The binder covered a surface of translation initiation factor IF-3 from Candidatus Dojkabacteria that ran from a set of β-strands, across a proline-containing loop, and onto a helix rich in basic and aromatic side chains. It was a minibinder of 75 residues, with its first and third helices lying against the target.

Target sequence: MMVVSEEGQLGVLDKETALAKAREAGLDLVLINPQADPPVAKIVSWSKFKYEQTKKRKSQKANKSEVKEMWFKPFIEDGDLQHKLEQIKEFLKKGNKVKVTVRAKGRSPRDKMQEVMNKVIEQLAEVGEPEGLNKFEGRNIATYIKPKH

Starting binder: PESEERRQLRQFLAFMKRNAAPFMRKLSPGQRERFRAAIRRAEEEGDFKEFNEFFEAYIEMAEDEAFERLEAAEQ

All structures and changes in binding described here were predicted by computation, and none was confirmed by measurement.

At the start, binder helix 1 lay over target residues Gln9 to Val12 and the loop around Asp37. Helix 3 crossed target Ile32 and reached the helix bearing Trp46, Phe49 and Arg57. Each candidate was made from and compared with the reference, meaning the best design so far, beginning with the starting binder.

## Candidate 1

Tyr58Ile + Glu68Leu + Leu70Val, when placed in the reference, shifted predicted binding unfavorably and was dropped. Binder Tyr58 had hydrogen-bonded to target Asn33, Glu68 had formed a salt bridge with target Arg57, and Leu70 had rested on target Trp46. The candidate could not be placed reliably, but aliphatic side chains at 58 and 68 cannot make those polar interactions, which may explain the decline.

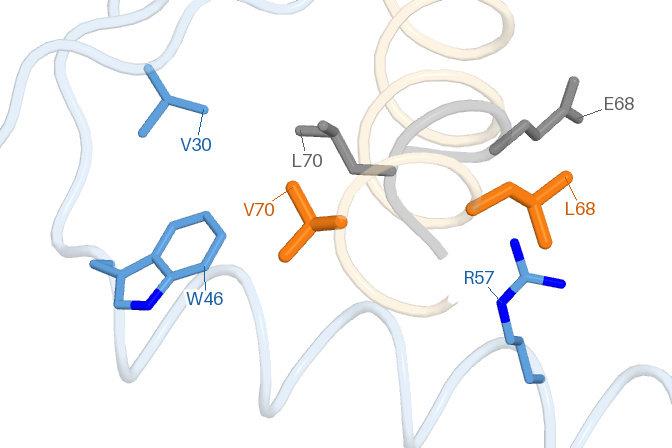
Leu70Val and Glu68Leu, with old side chains in gray, new ones in orange, and target Val30, Trp46 and Arg57 in blue. Dashes in these pictures mark polar contacts in a single prediction; the description keeps to bonds found in a majority of the models.

## Candidate 2

Phe15Ile + Arg69Thr + Leu70Arg lowered predicted affinity, and the reference stood. Binder Phe15 had covered target Met2, Ala36, Asp37, Pro38 and Val40, while Arg69 had reached the target's Leu31 backbone and Pro34. No dependable binding mode emerged. Plausibly the shorter, β-branched replacements fell short of those partners, though the leucine on target Trp46 was also gone.

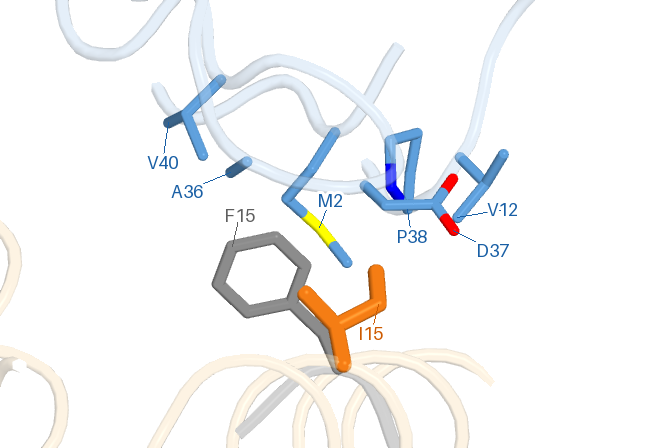
Phe15Ile laid onto the reference pose, with target Met2, Pro38 and Val40.

## Candidate 3

When Phe15Leu + Glu63Arg + Phe67Trp was introduced, predicted binding weakened, so it was not kept. Binder Glu63 had paired with target Lys42 and lain against target Ile32 and Phe49, and Phe67 had stretched along the target helix. The new pose was too uncertain to read. An arginine facing Lys42 would be expected to turn attraction into repulsion, but either phenylalanine replacement could have contributed.

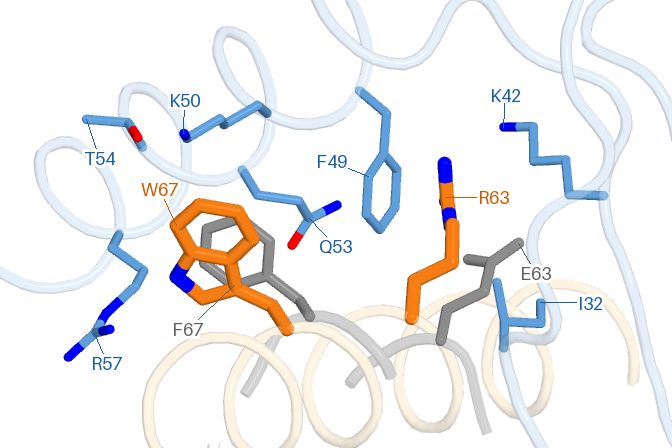
Phe67Trp and Glu63Arg, with target Ile32, Lys42, Phe49 and Gln53.

## Candidate 4

Tyr58Glu + Ile59Thr + Glu74Asp moved modelled binding in the unfavorable direction and was set aside. It removed the tyrosine bonded to target Asn33, put a polar group where Ile59 had grazed target Val4, Ile32 and Val40, and shortened the acid paired with target Lys50. With no trustworthy model of the complex, these possible costs could not be separated.

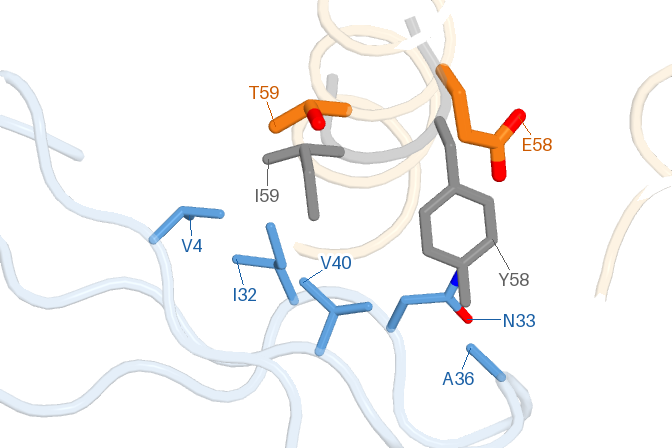
Ile59Thr and Tyr58Glu, with target Val4, Ile32, Asn33 and Val40.

## Candidate 5

Gln8Ile + Leu9Asn + Gln11Glu raised predicted affinity and became the reference. Binder Ile8 gave up the glutamine's hydrogen bond to the target Leu10 backbone, but packed against target Gln9 as well as Leu10. Glu11 kept the bond to the target Val12 backbone, position 9 stayed off the interface, and binder Phe12 gained target Val4. Broader packing over the strands probably outweighed the lost bond.

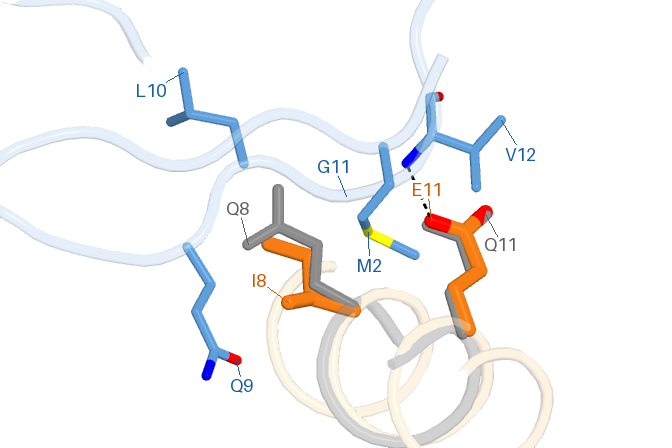
Gln8Ile and Gln11Glu beside target Gln9 to Val12, with the old binder laid onto the new pose.

## Candidate 6

With Ser3Thr + Asp64Lys + Leu70His introduced, predicted binding improved, and all three were carried forward. The local contacts did not explain this. Binder position 64 lost its links to target Lys56 and Arg57 and sat near the like charge of target Lys135, while Phe67 left target Phe49. His70 stayed on target Trp46, and Thr3 made no lasting contact. The gain may have arisen elsewhere, as binder Lys26 formed a backbone hydrogen bond with target Asn134 and binder Met61 met target Leu133.

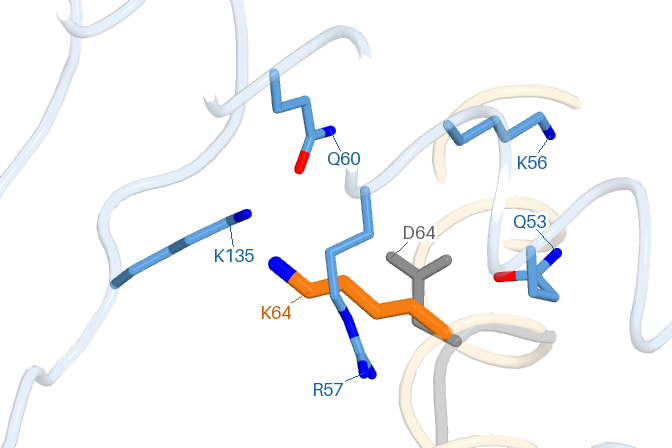
Asp64Lys, with target Lys56, Arg57 and Lys135.

## Candidate 7

Lys26His + Arg32Lys + Phe67His, placed in this reference, produced a large unfavorable shift in predicted binding and was discarded. Binder His67 retained target Lys50 and Gln53 but not Arg57. His26 exchanged target Leu133 and Asn134 for Phe136, and binder Met61 also left Leu133, while position 32 remained out of contact. A smaller, more polar ring may have covered the target helix less well, although the changes around 26 offered another explanation.

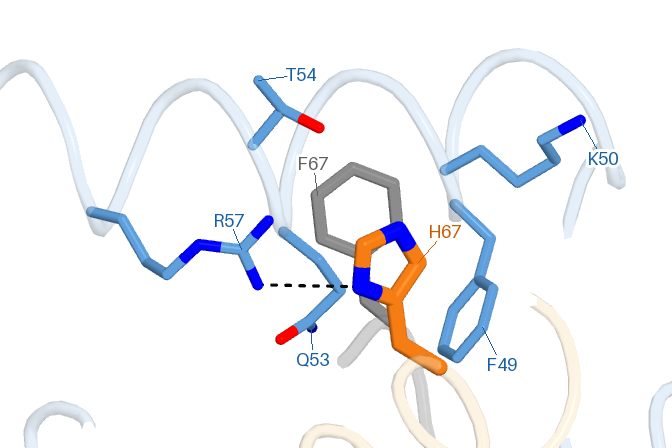
Phe67His, with target Phe49, Lys50, Gln53 and Arg57.

## Candidate 8

For Phe12Arg + Gln31Glu + Lys49Glu, predicted affinity was about level, so the reference was retained. Binder Arg12 held target Met2 and Gln9 but lost Val4 and Gly11, Glu31 left target Pro130, and position 49 stayed clear. The binder shifted, releasing its Lys26 contacts, moving Phe55 from target Gln9 to Met2 and settling Ile59 on target Val4. The gains and losses may have cancelled.

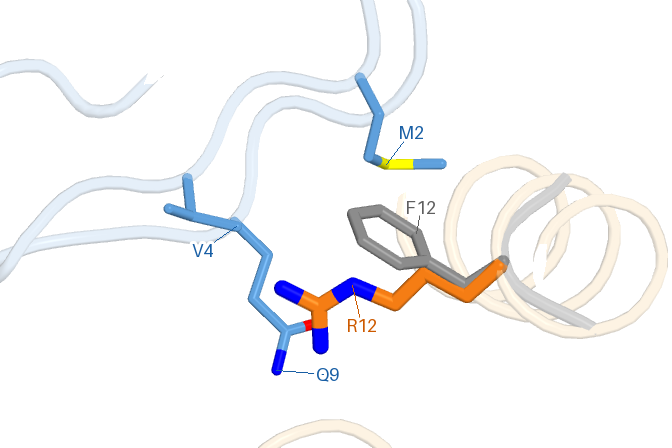
Phe12Arg beside target Met2, Val4 and Gln9, with the old binder laid onto the new pose.

## Candidate 9

When Met24Glu + Ile39Val + Phe51Leu was introduced, computed binding improved, giving a new reference. None of these positions held a steady contact with the target before or after, so the effect was presumably indirect, perhaps through the packing of the binder's own helices. Binder Arg7 gained a hydrogen bond to the target Leu10 backbone, and Asn52 gained one to target Gln9, while binder Phe12 and Lys26 lost some packing.

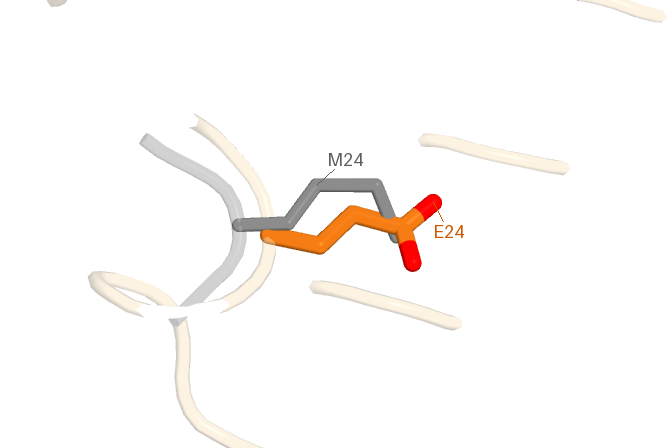
Met24Glu, with the old binder laid onto the new pose and no target residue near enough to draw.

## Candidate 10

Ile8Met + Glu63Lys + Glu71Asp shifted predicted binding sharply for the worse and was rejected. Binder Ile8 had covered target Gln9 to Gly11, and Glu63 and Glu71 had formed salt bridges with target Lys42 and Arg57, respectively. As with the earlier arginine, a positive charge at 63 came with an unresolved pose. That was consistent with repulsion from Lys42, without isolating it.

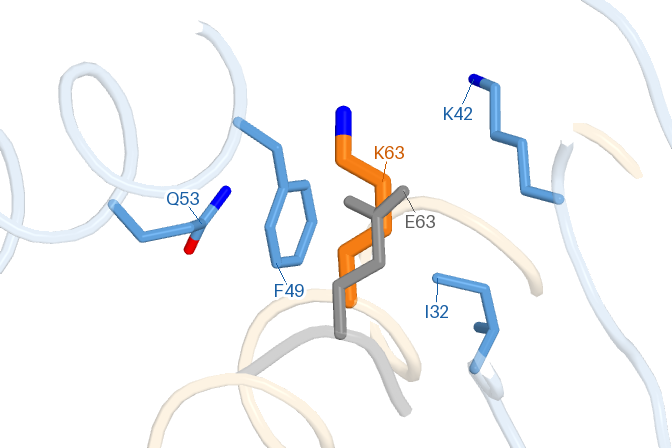
Glu63Lys, with target Ile32, Lys42, Phe49 and Gln53.

## Candidate 11

Glu63Asn + Phe67Glu + Glu71Lys sent predicted affinity far down and was not kept. No convincing complex was obtained. The mutations neutralized the partner of target Lys42, removed the ring lying on target Lys50, Gln53 and Arg57, and reversed the charge facing Arg57. Together they probably undid much of the binder's fit to this basic surface.

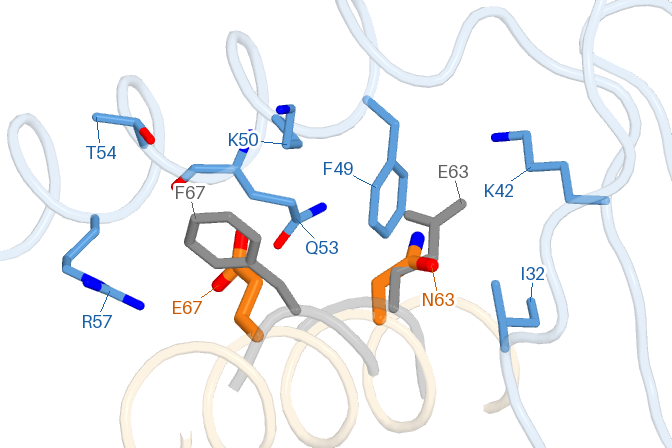
Phe67Glu and Glu63Asn laid onto the reference pose, with target Lys42, Lys50, Gln53 and Arg57.

## Candidate 12

Introducing Tyr58Trp + Ala62Gln + Ala66Ile weakened predicted binding, leaving the reference in place. Binder Trp58 only brushed target Asn33 and Ala36, without the tyrosine's hydrogen bond. Gln62 and Ile66 still met target Ile32, but binder Glu63 lost its packing there, and Arg69 lost its hold on the target's Ile32 backbone and Pro34. Bulkier side chains may have propped helix 3 away from a patch that the alanines let it approach closely.

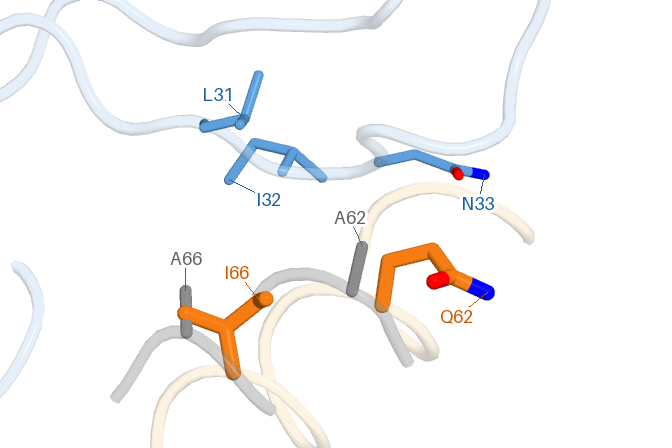
Ala66Ile and Ala62Gln, with target Leu31, Ile32 and Asn33.

## Candidate 13

Gln31Ile + Phe55Asp + Arg69Gln, placed in the reference, was strongly unfavorable for modelled binding and was dropped. Binder Asp55 hydrogen-bonded to target Gln9 but no longer covered target Val4. Gln69 lost the arginine's contacts with target Ile32 and Pro34, and position 31 lost only a glancing touch. The pose moved, breaking the bond from binder Asn52 to target Gln9. The new polar contact apparently could not replace an aromatic surface and the arginine's reach.

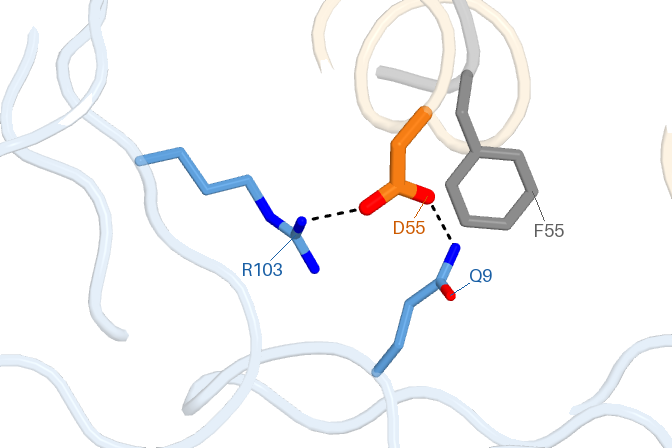
Phe55Asp with target Gln9 and Arg103, the old binder laid onto the new pose.

## Candidate 14

Phe15Val + Asn19Gln + Ala57Phe came out lower in predicted affinity and was not adopted. Of the broad target patch under binder Phe15, valine retained only Pro38. Gln19 preserved the hydrogen bond to the target Asp37 backbone and added packing on target Ala36, while position 57 stayed off the interface. The missing ring was the likeliest cause, in keeping with the isoleucine and leucine candidates at 15.

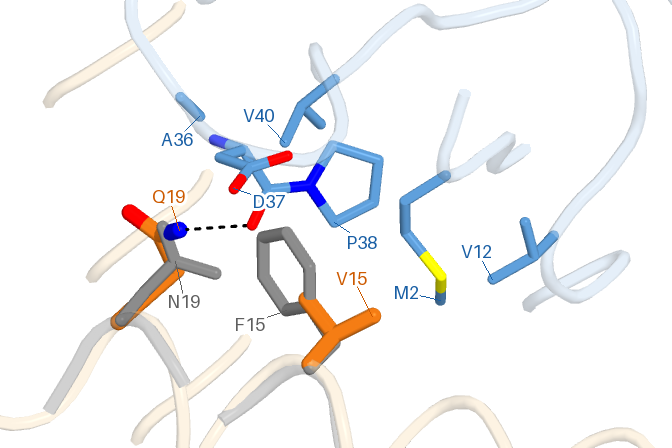
Phe15Val and Asn19Gln, with target Met2, Ala36, Asp37, Pro38 and Val40.

## Candidate 15

When Pro22Ala + Gly30Arg + Ala57Ile was introduced, predicted binding improved, and this became the reference. None of the new side chains engaged the target steadily, and Gly30 had merely skimmed target Asn118. Binder Ile59, however, now packed against target Val4. Proline and glycine both tend to destabilize helices, so replacing them may have steadied the scaffold, though the contacts could not establish that.

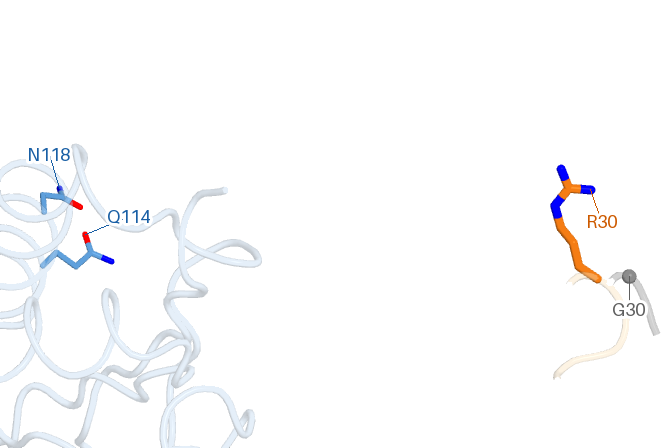
Gly30Arg, with target Gln114 and Asn118.

## Candidate 16

Glu11Phe + Phe67Ile + Glu71Leu caused a large adverse shift in predicted binding and was discarded. Binder Phe11 could not hydrogen-bond to the target Val12 backbone, Ile67 lost target Phe49 and Arg57, and Leu71 touched Arg57 without a salt bridge. Binder Ile8 and Phe12 also lost packing on the strands. New contacts, including a salt bridge from binder Glu74 to target Lys50, evidently did not compensate.

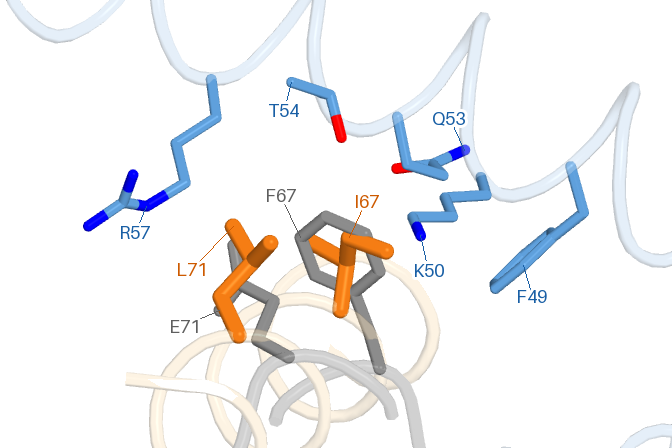
Phe67Ile and Glu71Leu, with target Phe49, Lys50, Gln53 and Arg57.

## Candidate 17

With Arg7Gln + Ile59Pro + Arg69Lys, predicted affinity fell steeply, and the reference stood. Binder Arg7 had by then been marginal, whereas Ile59 had sat on target Val4 and Ile32, and Arg69 had bonded to the Ile32 backbone. The candidate's placement was unreliable. A proline within helix 3 could have distorted the contact face, and lysine may not have reproduced the arginine's bonding geometry.

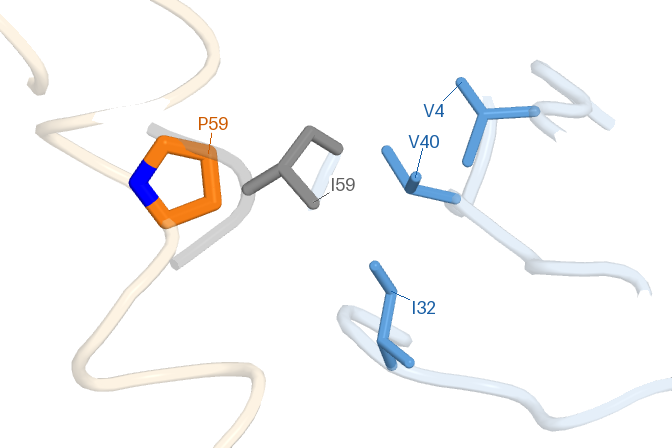
Ile59Pro laid onto the reference pose, with target Val4, Ile32 and Val40.

## Candidate 18

When Glu11Lys + Tyr58Phe + Glu71Asp was introduced, predicted binding weakened greatly, and it was not kept. Binder Lys11 lost target Val12, and neighboring Ile8 and Phe12 lost part of their strand packing. Phe58 made no steady contact, suggesting that the tyrosine hydroxyl had been what tied this position to target Asn33. Asp71 preserved the salt bridge to target Arg57, making it the least likely culprit.

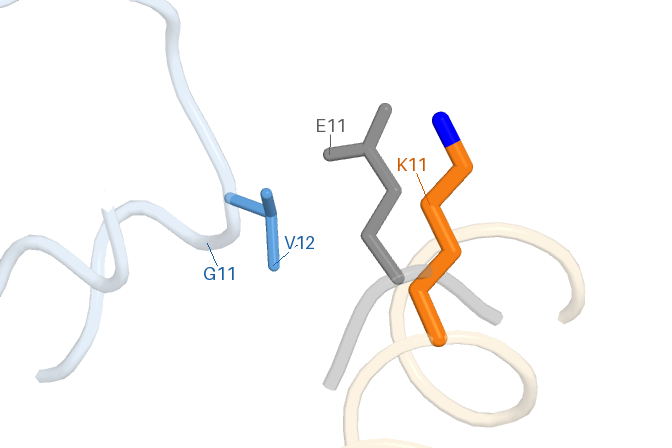
Glu11Lys, with target Gly11 and Val12.

## Candidate 19

Ile8Thr + Glu11Tyr + Arg18Ile, placed in the reference, made predicted binding far less favorable and was rejected. Binder Thr8 left the target strand, Tyr11 only grazed target Val12, and Ile18 touched target Asp37 without the arginine's hydrogen bond. Helix 1 probably suffered from losing both nonpolar packing and its bonds to the target backbone.

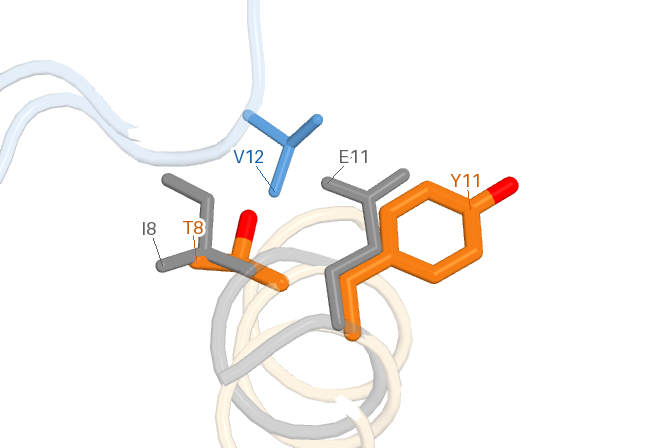
Ile8Thr and Glu11Tyr beside target Val12, with the old binder laid onto the new pose.

## The final design

The best design was candidate 15, which accumulated the mutations of candidates 5, 6, 9 and 15. It was predicted to bind far better than the start, with a confidently modelled interface.

Final binder: PETEERRINREFLAFMKRNAAAFERKLSPRQRERFRAAVRRAEEEGDFKELNEFFEIYIEMAEKEAFERHEAAEQ

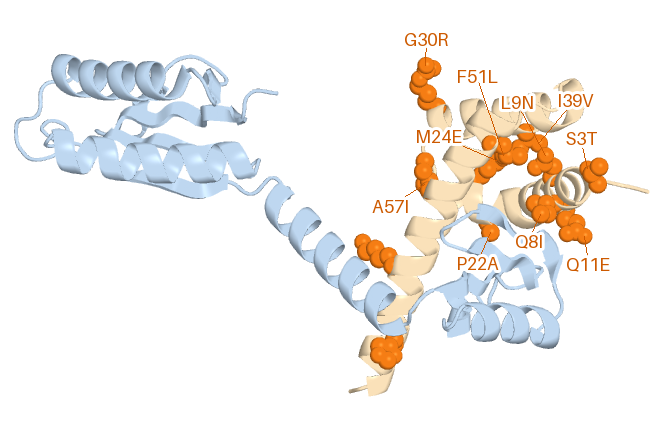
The whole final complex, with the target in pale blue, the binder in pale orange and side chains that differ from the start as orange spheres.

Because mutations always came in groups, preferences at single positions remained inferences. Over the target's strands and loop, the predictions favored nonpolar cover: binder Ile8 on target Gln9 to Gly11, Phe15 across target Met2, Pro38 and Val40, and Phe55 and Ile59 on target Val4. Around these they favored hydrogen-bonding side chains, with binder Glu11 reaching the target Val12 backbone, Arg18 and Asn19 the target Asp37 backbone, and Arg69 the target Ile32 backbone. Binder Asn52 and Tyr58 bonded to target Gln9 and Asn33.

Against target Ile32, the predictions favored small residues at binder positions 62 and 66. The basic surface beyond was best matched by binder Glu63 at target Lys42 and Lys56, Glu71 at target Arg57, and the Phe67 ring between them, with His70 on target Trp46.

The predictions disfavored a positive charge at binder position 63, aliphatic replacements for Phe15, aromatics or lysine at 11, proline at 59, and every substitute tried for Tyr58, Phe67 or Arg69. They favored designs that preserved these anchors while changing the edge of the interface and the scaffold behind it.